# Mutations at an antibody interface with a Novosphingobium plasmid stabilization protein

The starting design was an antibody Fv modelled against a plasmid stabilization protein from Novosphingobium, possibly a single domain of it.

Target sequence: MTFRIERADAARDDLLQIWETIAVEDEATADRQVQRIAEAMTVLADHPRIGPSRDDLRLGLRAFLRTPYLIFYDVDDDSRVVRIVRVIDARRDLEAEFGS

Starting design: VH: EVQLVESGGGLVKPGGSLRLSCAASGYTFTRYDIHWVRQAPGKGLEWIGYITPYDGNTHYNEKFKTRFTISVDKAKNSAYLQMNSLRAEDTAVYYCTRGISLSPLIDYWGQGTLVTVSS VL: DIQMTQSPSSLSASVGDRVTITCRASEDVFLNLAWYQQKPGKVPKLLIYDADELETGVPSRFSGTGSGTDYTLTISSLQPEDVATYFCQQYLRTPATFGQGTKLEIK

Folding the sequences together gives this model.
Amino acid sequence: MTFRIERADAARDDLLQIWETIAVEDEATADRQVQRIAEAMTVLADHPRIGPSRDDLRLGLRAFLRTPYLIFYDVDDDSRVVRIVRVIDARRDLEAEFGS
Amino acid sequence: EVQLVESGGGLVKPGGSLRLSCAASGYTFTRYDIHWVRQAPGKGLEWIGYITPYDGNTHYNEKFKTRFTISVDKAKNSAYLQMNSLRAEDTAVYYCTRGISLSPLIDYWGQGTLVTVSS
Amino acid sequence: DIQMTQSPSSLSASVGDRVTITCRASEDVFLNLAWYQQKPGKVPKLLIYDADELETGVPSRFSGTGSGTDYTLTISSLQPEDVATYFCQQYLRTPATFGQGTKLEIK
């Protein structure tokens, strides 16, 4: 049974930043990378728990890799929503990105 | 440039123990995971486990979980593989590798260190 | 555990040939598939990740395709320096698992 994808404002901002960063060099590559991330999100709609738990960063958080980006999300079973929280380069300091 | 340098391999008798070291350089140690992978002579690659250096969390292939322990020393940018109760079938080249965080995707391999378990 | 099966186990080809190596996973790996090259006496080197993305510095004669359980590595025009054993790896979940390898030789 397919969940609905919902994108937080921060995740939409992350995607725009990813696109802008790559597009300085090559707009076609930027489009391709954002498309690959979007396609990975459709996998999460069908398989909400495929990404490993990252409760160490935030309770209820999961992550799914589409190299080099980590798609951070949580799952709301009551509303059947996968909420995309952030999209972050896997080479960054993840604690700094989710610190309080 | 990224470098992963293994050491501590050698000859050990069955039932013995050995500790392998991996010195990492050329990148921010805490941003990547360290995996151990082995390759027996003429055989394929076998994943042992990984450690996340920033918090020390480990994950193991169940095959090795009771005999092998992975650890890290962040101050030395180093990872370790402690191997206990060694058997002849543990004879292999042991690779220290770097992985993308939260995934066993490996983007860099060390040179490997040979462990020979023999009477 | 996800089993990875490569085909063929070995092959010989001539310089300039198109070479195809396949990898089958026991279940869908959702494009979490890498290819490694291990030249004789050398350590493995990442060639392709996410099924079809070339790692930096890898010659464009290498390409990857596939989805679901079936993945393919192609060398469009074989060169002498491509003599190696090639491994696929799934990284969808632990334990990471590898194909048994394909040994490529020049005739």

Antibody residues carry the prefix H: (heavy) or L: (light) and are numbered sequentially along each chain; residues without a prefix belong to the target. All structures and outcomes, whether gains, losses or ties, were computational predictions rather than measurements.

CDR-H3 lay across the target's strands, with H:Ile100 on Leu65, H:Leu102 on Leu70 and nearby Arg54, and H:Leu105 on the loop residue Thr67. H:Arg31 and H:Tyr32 met the loop around Arg91, while H:Tyr54 reached Arg54 and Glu95, and H:Asp55 sat near the like-charged Asp56. In the light chain, L:Phe30 rested on Val43, His47 and Ile50, and the acidic L:Asp50, L:Asp52 and L:Glu53 formed salt bridges with Arg36.

## The heavy-chain loops and their light-chain neighbours

The first variant combined H:I100Y, H:L102R and L:L31G. The two heavy-chain residues had covered Leu65, Arg54 and Leu70, whereas L:Leu31 only grazed Arg66. The variant ranked lower than the starting design, which remained the running best. It could not be placed reliably on the target. An arginine beside Arg54 and the nonpolar Leu70 may have been unfavourable, but the three mutations could not be judged separately.

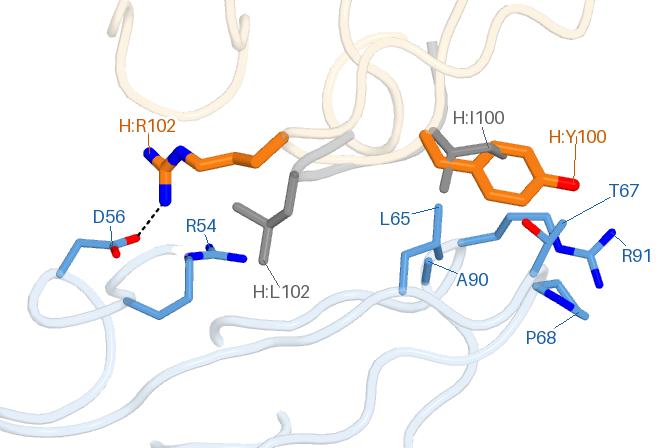
H:L102R and H:I100Y near Arg54, Leu65 and Thr67, with old side chains in gray, new ones in orange and target residues in blue. The close-ups each come from a single predicted structure, whose polar contacts are dashed; a bond that most other predictions lack is treated as absent in the text.

H:Y54W was then paired with L:R93N. The tyrosine had hydrogen-bonded to Arg54 and leaned on Glu95; the arginine had no stable contact. Predicted affinity rose sharply, and both mutations were carried forward. H:Trp54 spread over Leu57 and the helical residues Leu94, Glu95 and Phe98, while L:Asn93 merely brushed Ile50. Elsewhere, H:Asn57 gained a hydrogen bond to Asp56, L:Phe30 reached Phe64, H:Arg31 traded Arg91 for Asp93, and H:Ile100 lost Leu65. Burial of a largely nonpolar patch by the broader indole ring was the likeliest explanation, although the tryptophan was never tested alone.

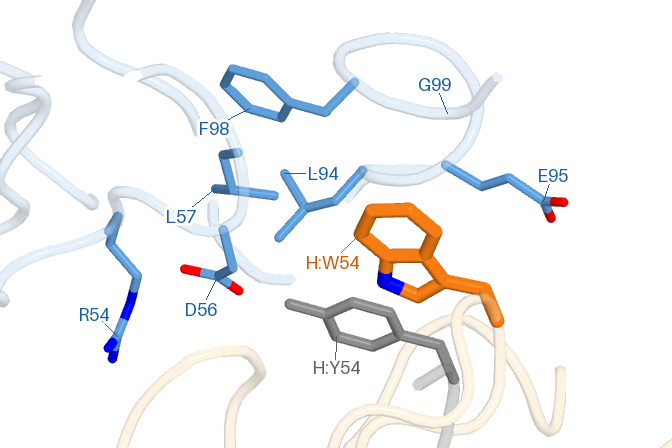
H:Y54W with Arg54, Leu57, Leu94, Glu95 and Phe98.

## Around Leu65, Thr67 and the Arg91 loop

The next variant carried L:D50Q and L:Y91S. L:Asp50 had formed a salt bridge with Arg36 and hydrogen bonds to the side chain and backbone of Thr67, and L:Tyr91 had lain against Leu65. This design came out far behind in the prediction, with no dependable binding geometry. Glutamine lacks the charge that complemented Arg36, and serine offers little cover for a leucine, so either change could have been responsible.

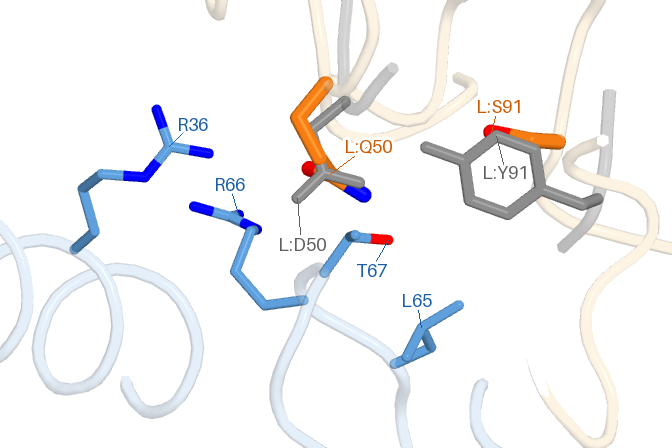
L:D50Q and L:Y91S with Arg36, Leu65 and Thr67.

H:R31G removed a side chain that had packed against Arg92 and Asp93. The variant was expected to be a much weaker binder. Glycine only skimmed Ala90, Arg91 and Arg92, and the contacts of H:Leu105 with Thr67 and L:Phe30 with Phe64 also disappeared. A side chain here probably helped to brace the whole Fv against the target.

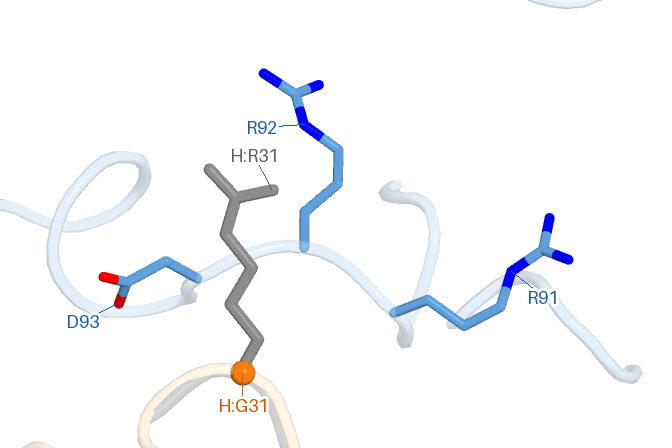
H:R31G beside Arg91, Arg92 and Asp93.

H:L105T replaced the leucine resting on Thr67. Predicted affinity fell steeply, and the model settled on no convincing complex. Threonine is shorter, more polar and branched next to the backbone, and may have been unable to fill the same space.

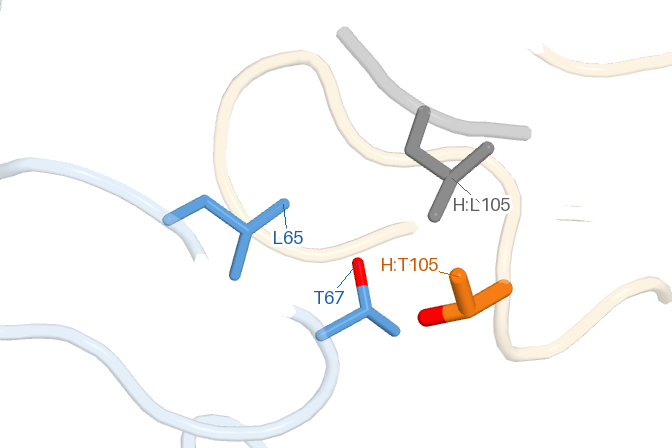
H:L105T near Leu65 and Thr67, with the variant superposed on the earlier design's pose.

L:Y91V changed only the tyrosine lying on Leu65. It ranked far below the running best, and its position on the target was uncertain. Since valine is itself nonpolar, the site apparently needed the reach or flat surface of the ring as well. Loss of this ring could also have accounted for the earlier result with L:Y91S.

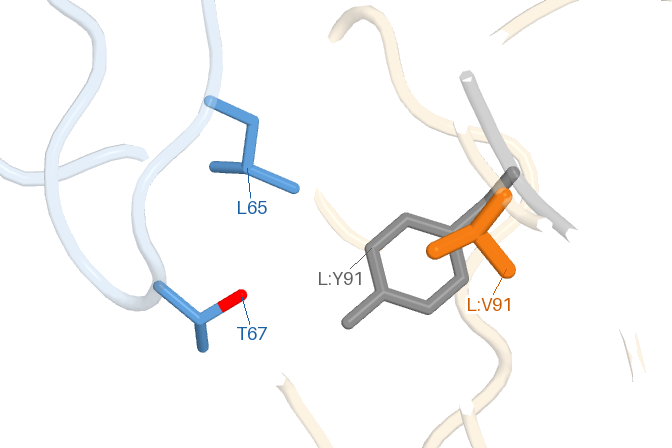
L:Y91V with Leu65 and Thr67.

H:R31S, H:S101T and L:N32D were introduced together. H:Arg31 had contacted Arg92 and Asp93, H:Ser101 had lightly touched Leu70, Ala90 and Leu94, and L:Asn32 had grazed Phe64 and Leu65. The combination was predicted to bind much more weakly, and yielded no trustworthy pose. Shortening residue H:31 echoed the glycine result, but a new charge beside two nonpolar residues was another plausible cost.

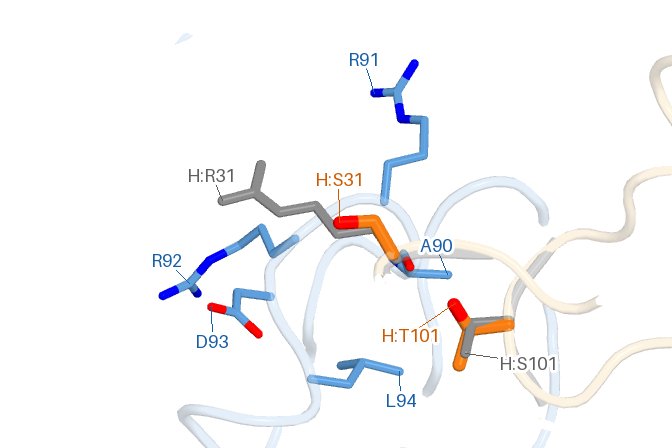
H:R31S and H:S101T near the segment from Ala90 to Leu94, with the variant superposed on the earlier design's pose.

## The tip of CDR-H3

H:S103N enlarged a serine that had only just reached Leu65. The variant came out well behind in the prediction. Asparagine did pack against Leu65, but H:Asn57 lost its hydrogen bond to Asp56 and L:Phe30 left Phe64. The larger side chain may have nudged the Fv out of register, so that a local contact came at the expense of distant ones.

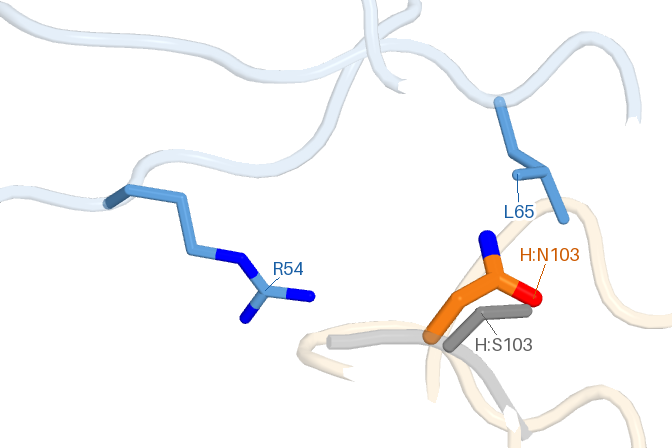
H:S103N with Arg54 and Leu65.

H:L102F altered a leucine that by then nestled among Arg54, Leu70, Phe72 and Leu94. Predicted affinity dropped markedly, and no reliable docking emerged. The pocket probably fitted leucine too closely to admit a larger, rigid ring, a view consistent with the earlier variant containing arginine here.

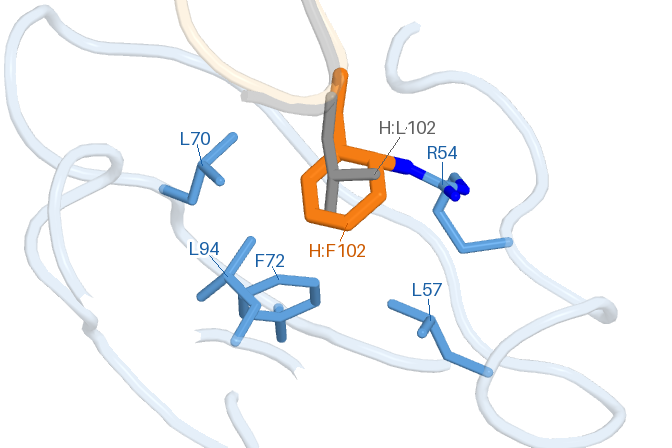
H:L102F among Arg54, Leu57, Leu70, Phe72 and Leu94.

H:S101Q lengthened the serine that sat at the edge of Leu70, Ala90 and Leu94. This variant ranked higher and became the running best. Glutamine hydrogen-bonded to the backbone of Ala90 and Arg92 and packed on Leu94. H:Arg31 also regained its hydrogen bond to the Arg91 backbone, and H:Tyr50 formed one with Arg54. The longer side chain evidently brought an amide within reach of loop backbone groups that serine had not engaged.

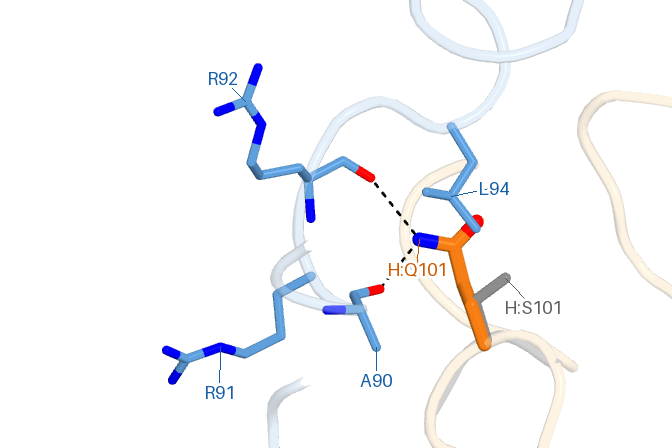
H:S101Q with Ala90, Arg91, Arg92 and Leu94.

H:Q101I and L:Y91I then replaced that hydrogen-bonding glutamine and the tyrosine on Leu65. The result was expected to be a far weaker binder, and its placement was unresolved. Isoleucine cannot make the amide's hydrogen bonds, nor supply an aromatic ring, and either deficit might have sufficed.

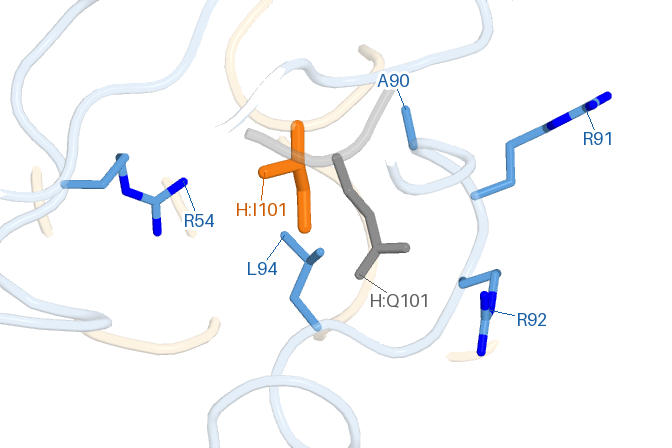
H:Q101I near Ala90, Arg91, Arg92 and Leu94.

## CDR-H1 and the surrounding heavy-chain surface

H:R31Y was combined with H:L105Y. The arginine had engaged the Arg91 backbone, Arg92 and Asp93, while the leucine now touched both Leu65 and Thr67. The variant ranked far lower. The Fv shifted, neither tyrosine found a lasting contact, H:Trp54 lost Leu57 and H:Leu102 lost its packing on Arg54. One or both rings may have been too bulky for the original arrangement.

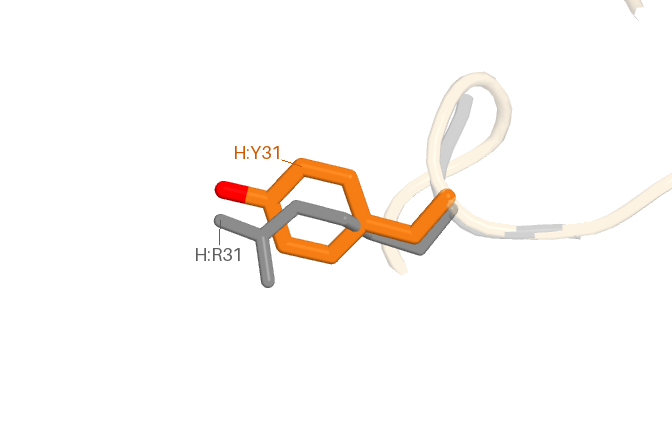
H:R31Y, with the old binder superposed on the new pose and no target residue close enough to be drawn.

Another variant joined H:T28I, H:R31H and H:D55N. Of the residues replaced, only H:Arg31 had steady contacts, along Arg91 to Asp93. Predicted affinity rose, and all three mutations entered the running best. Histidine kept the backbone hydrogen bond and packed on Arg91 as well as Arg92 and Asp93. H:Asn55 brushed Leu57, H:Ile28 made no stable contact, and H:Trp54 packed on Phe98. Less positive charge beside the target's arginines, or less negative charge near Asp56, could have helped, but no single mutation could be credited.

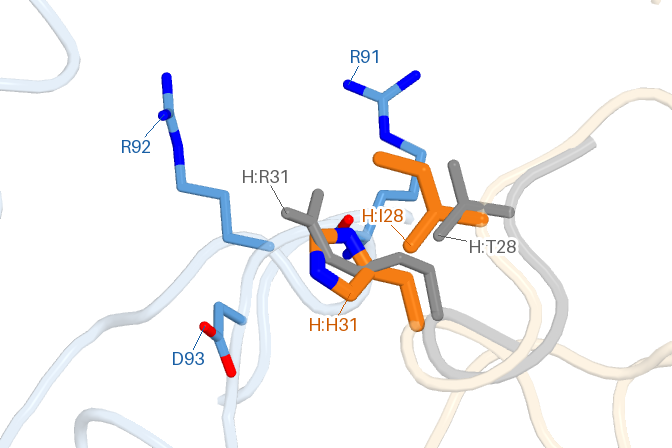
H:R31H and H:T28I with Arg91, Arg92 and Asp93.

H:H59E and H:I100L changed a histidine that grazed Arg54 and Asp56 and an isoleucine that again lay on Leu65. Predicted affinity was essentially unchanged, and neither mutation was kept. Leucine retained Leu65 and added Arg91, while glutamate made no steady contact. H:Tyr50 lost its hydrogen bond to Arg54 and H:Leu105 lost Leu65, so gains and losses may have cancelled.

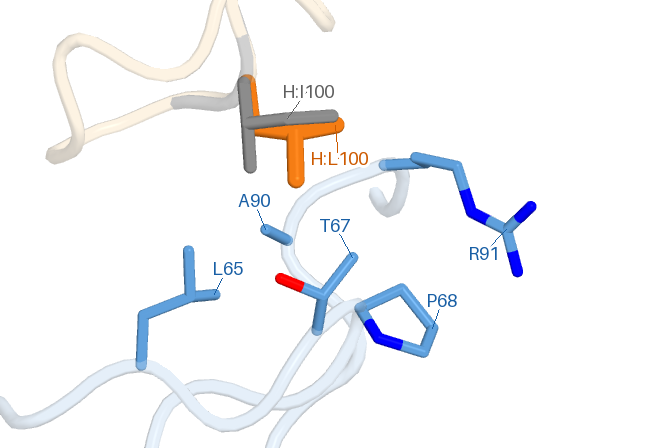
H:I100L with Leu65, Thr67 and Arg91.

H:H31D and H:Q101W replaced the two residues hydrogen-bonded to the backbone between Ala90 and Arg92. The variant fell far behind in the prediction. Aspartate sat near the like-charged Asp93. Tryptophan reached Leu57, Leu70, Phe72, Leu94 and Phe98, but H:Trp54 lost Phe98, H:Leu102 lost Leu94 and H:Leu105 lost Leu65. The new ring seemed to compete for surface already covered, while both mutations gave up backbone hydrogen bonds.

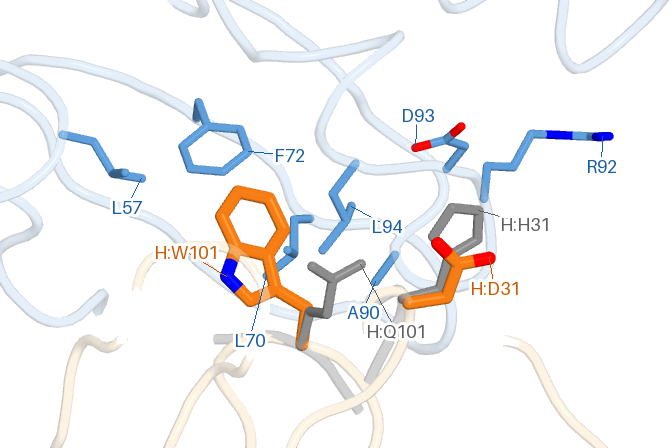
H:Q101W and H:H31D with Leu70, Phe72, Arg92, Asp93 and Leu94.

## The interface as a whole

The best design carried H:T28I, H:R31H, H:Y54W, H:D55N, H:S101Q and L:R93N. Its interface was modelled with confidence, and it was expected to be a much stronger binder than the starting design.

Final design: VH: EVQLVESGGGLVKPGGSLRLSCAASGYIFTHYDIHWVRQAPGKGLEWIGYITPWNGNTHYNEKFKTRFTISVDKAKNSAYLQMNSLRAEDTAVYYCTRGIQLSPLIDYWGQGTLVTVSS VL: DIQMTQSPSSLSASVGDRVTITCRASEDVFLNLAWYQQKPGKVPKLLIYDADELETGVPSRFSGTGSGTDYTLTISSLQPEDVATYFCQQYLNTPATFGQGTKLEIK

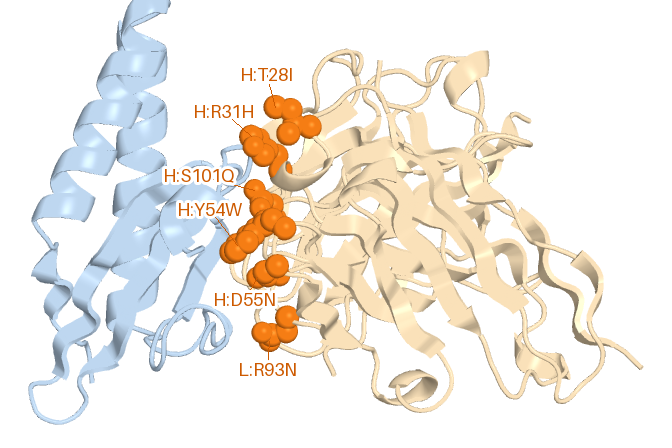
The final complex, with the target in pale blue, the binder in pale orange and the side chains that differ from the start as orange spheres.

The predictions favoured nonpolar side chains matched in shape to each site: tryptophan at H:54 over Leu57, Leu94 and Phe98, leucine at H:102 against Leu70 and Phe72, and leucine at H:105 with tyrosine at L:91 around Leu65. Isoleucine or leucine appeared acceptable at H:100, and H:103 did better as serine than as asparagine. The loop from Ala90 to Asp93 favoured partners for its backbone, namely glutamine at H:101 and histidine or arginine at H:31. The best design also retained L:Phe30 on the patch around Ile50 and acidic residues at L:50 and L:53 facing Arg36, though none was tested alone.

The predictions argued most directly against removing the side chain at H:31, shrinking L:91 or H:105, and enlarging H:102 or H:103. With less certainty, they also disfavoured an acid beside Asp93 and bulky rings that won new contacts by displacing those of their neighbours.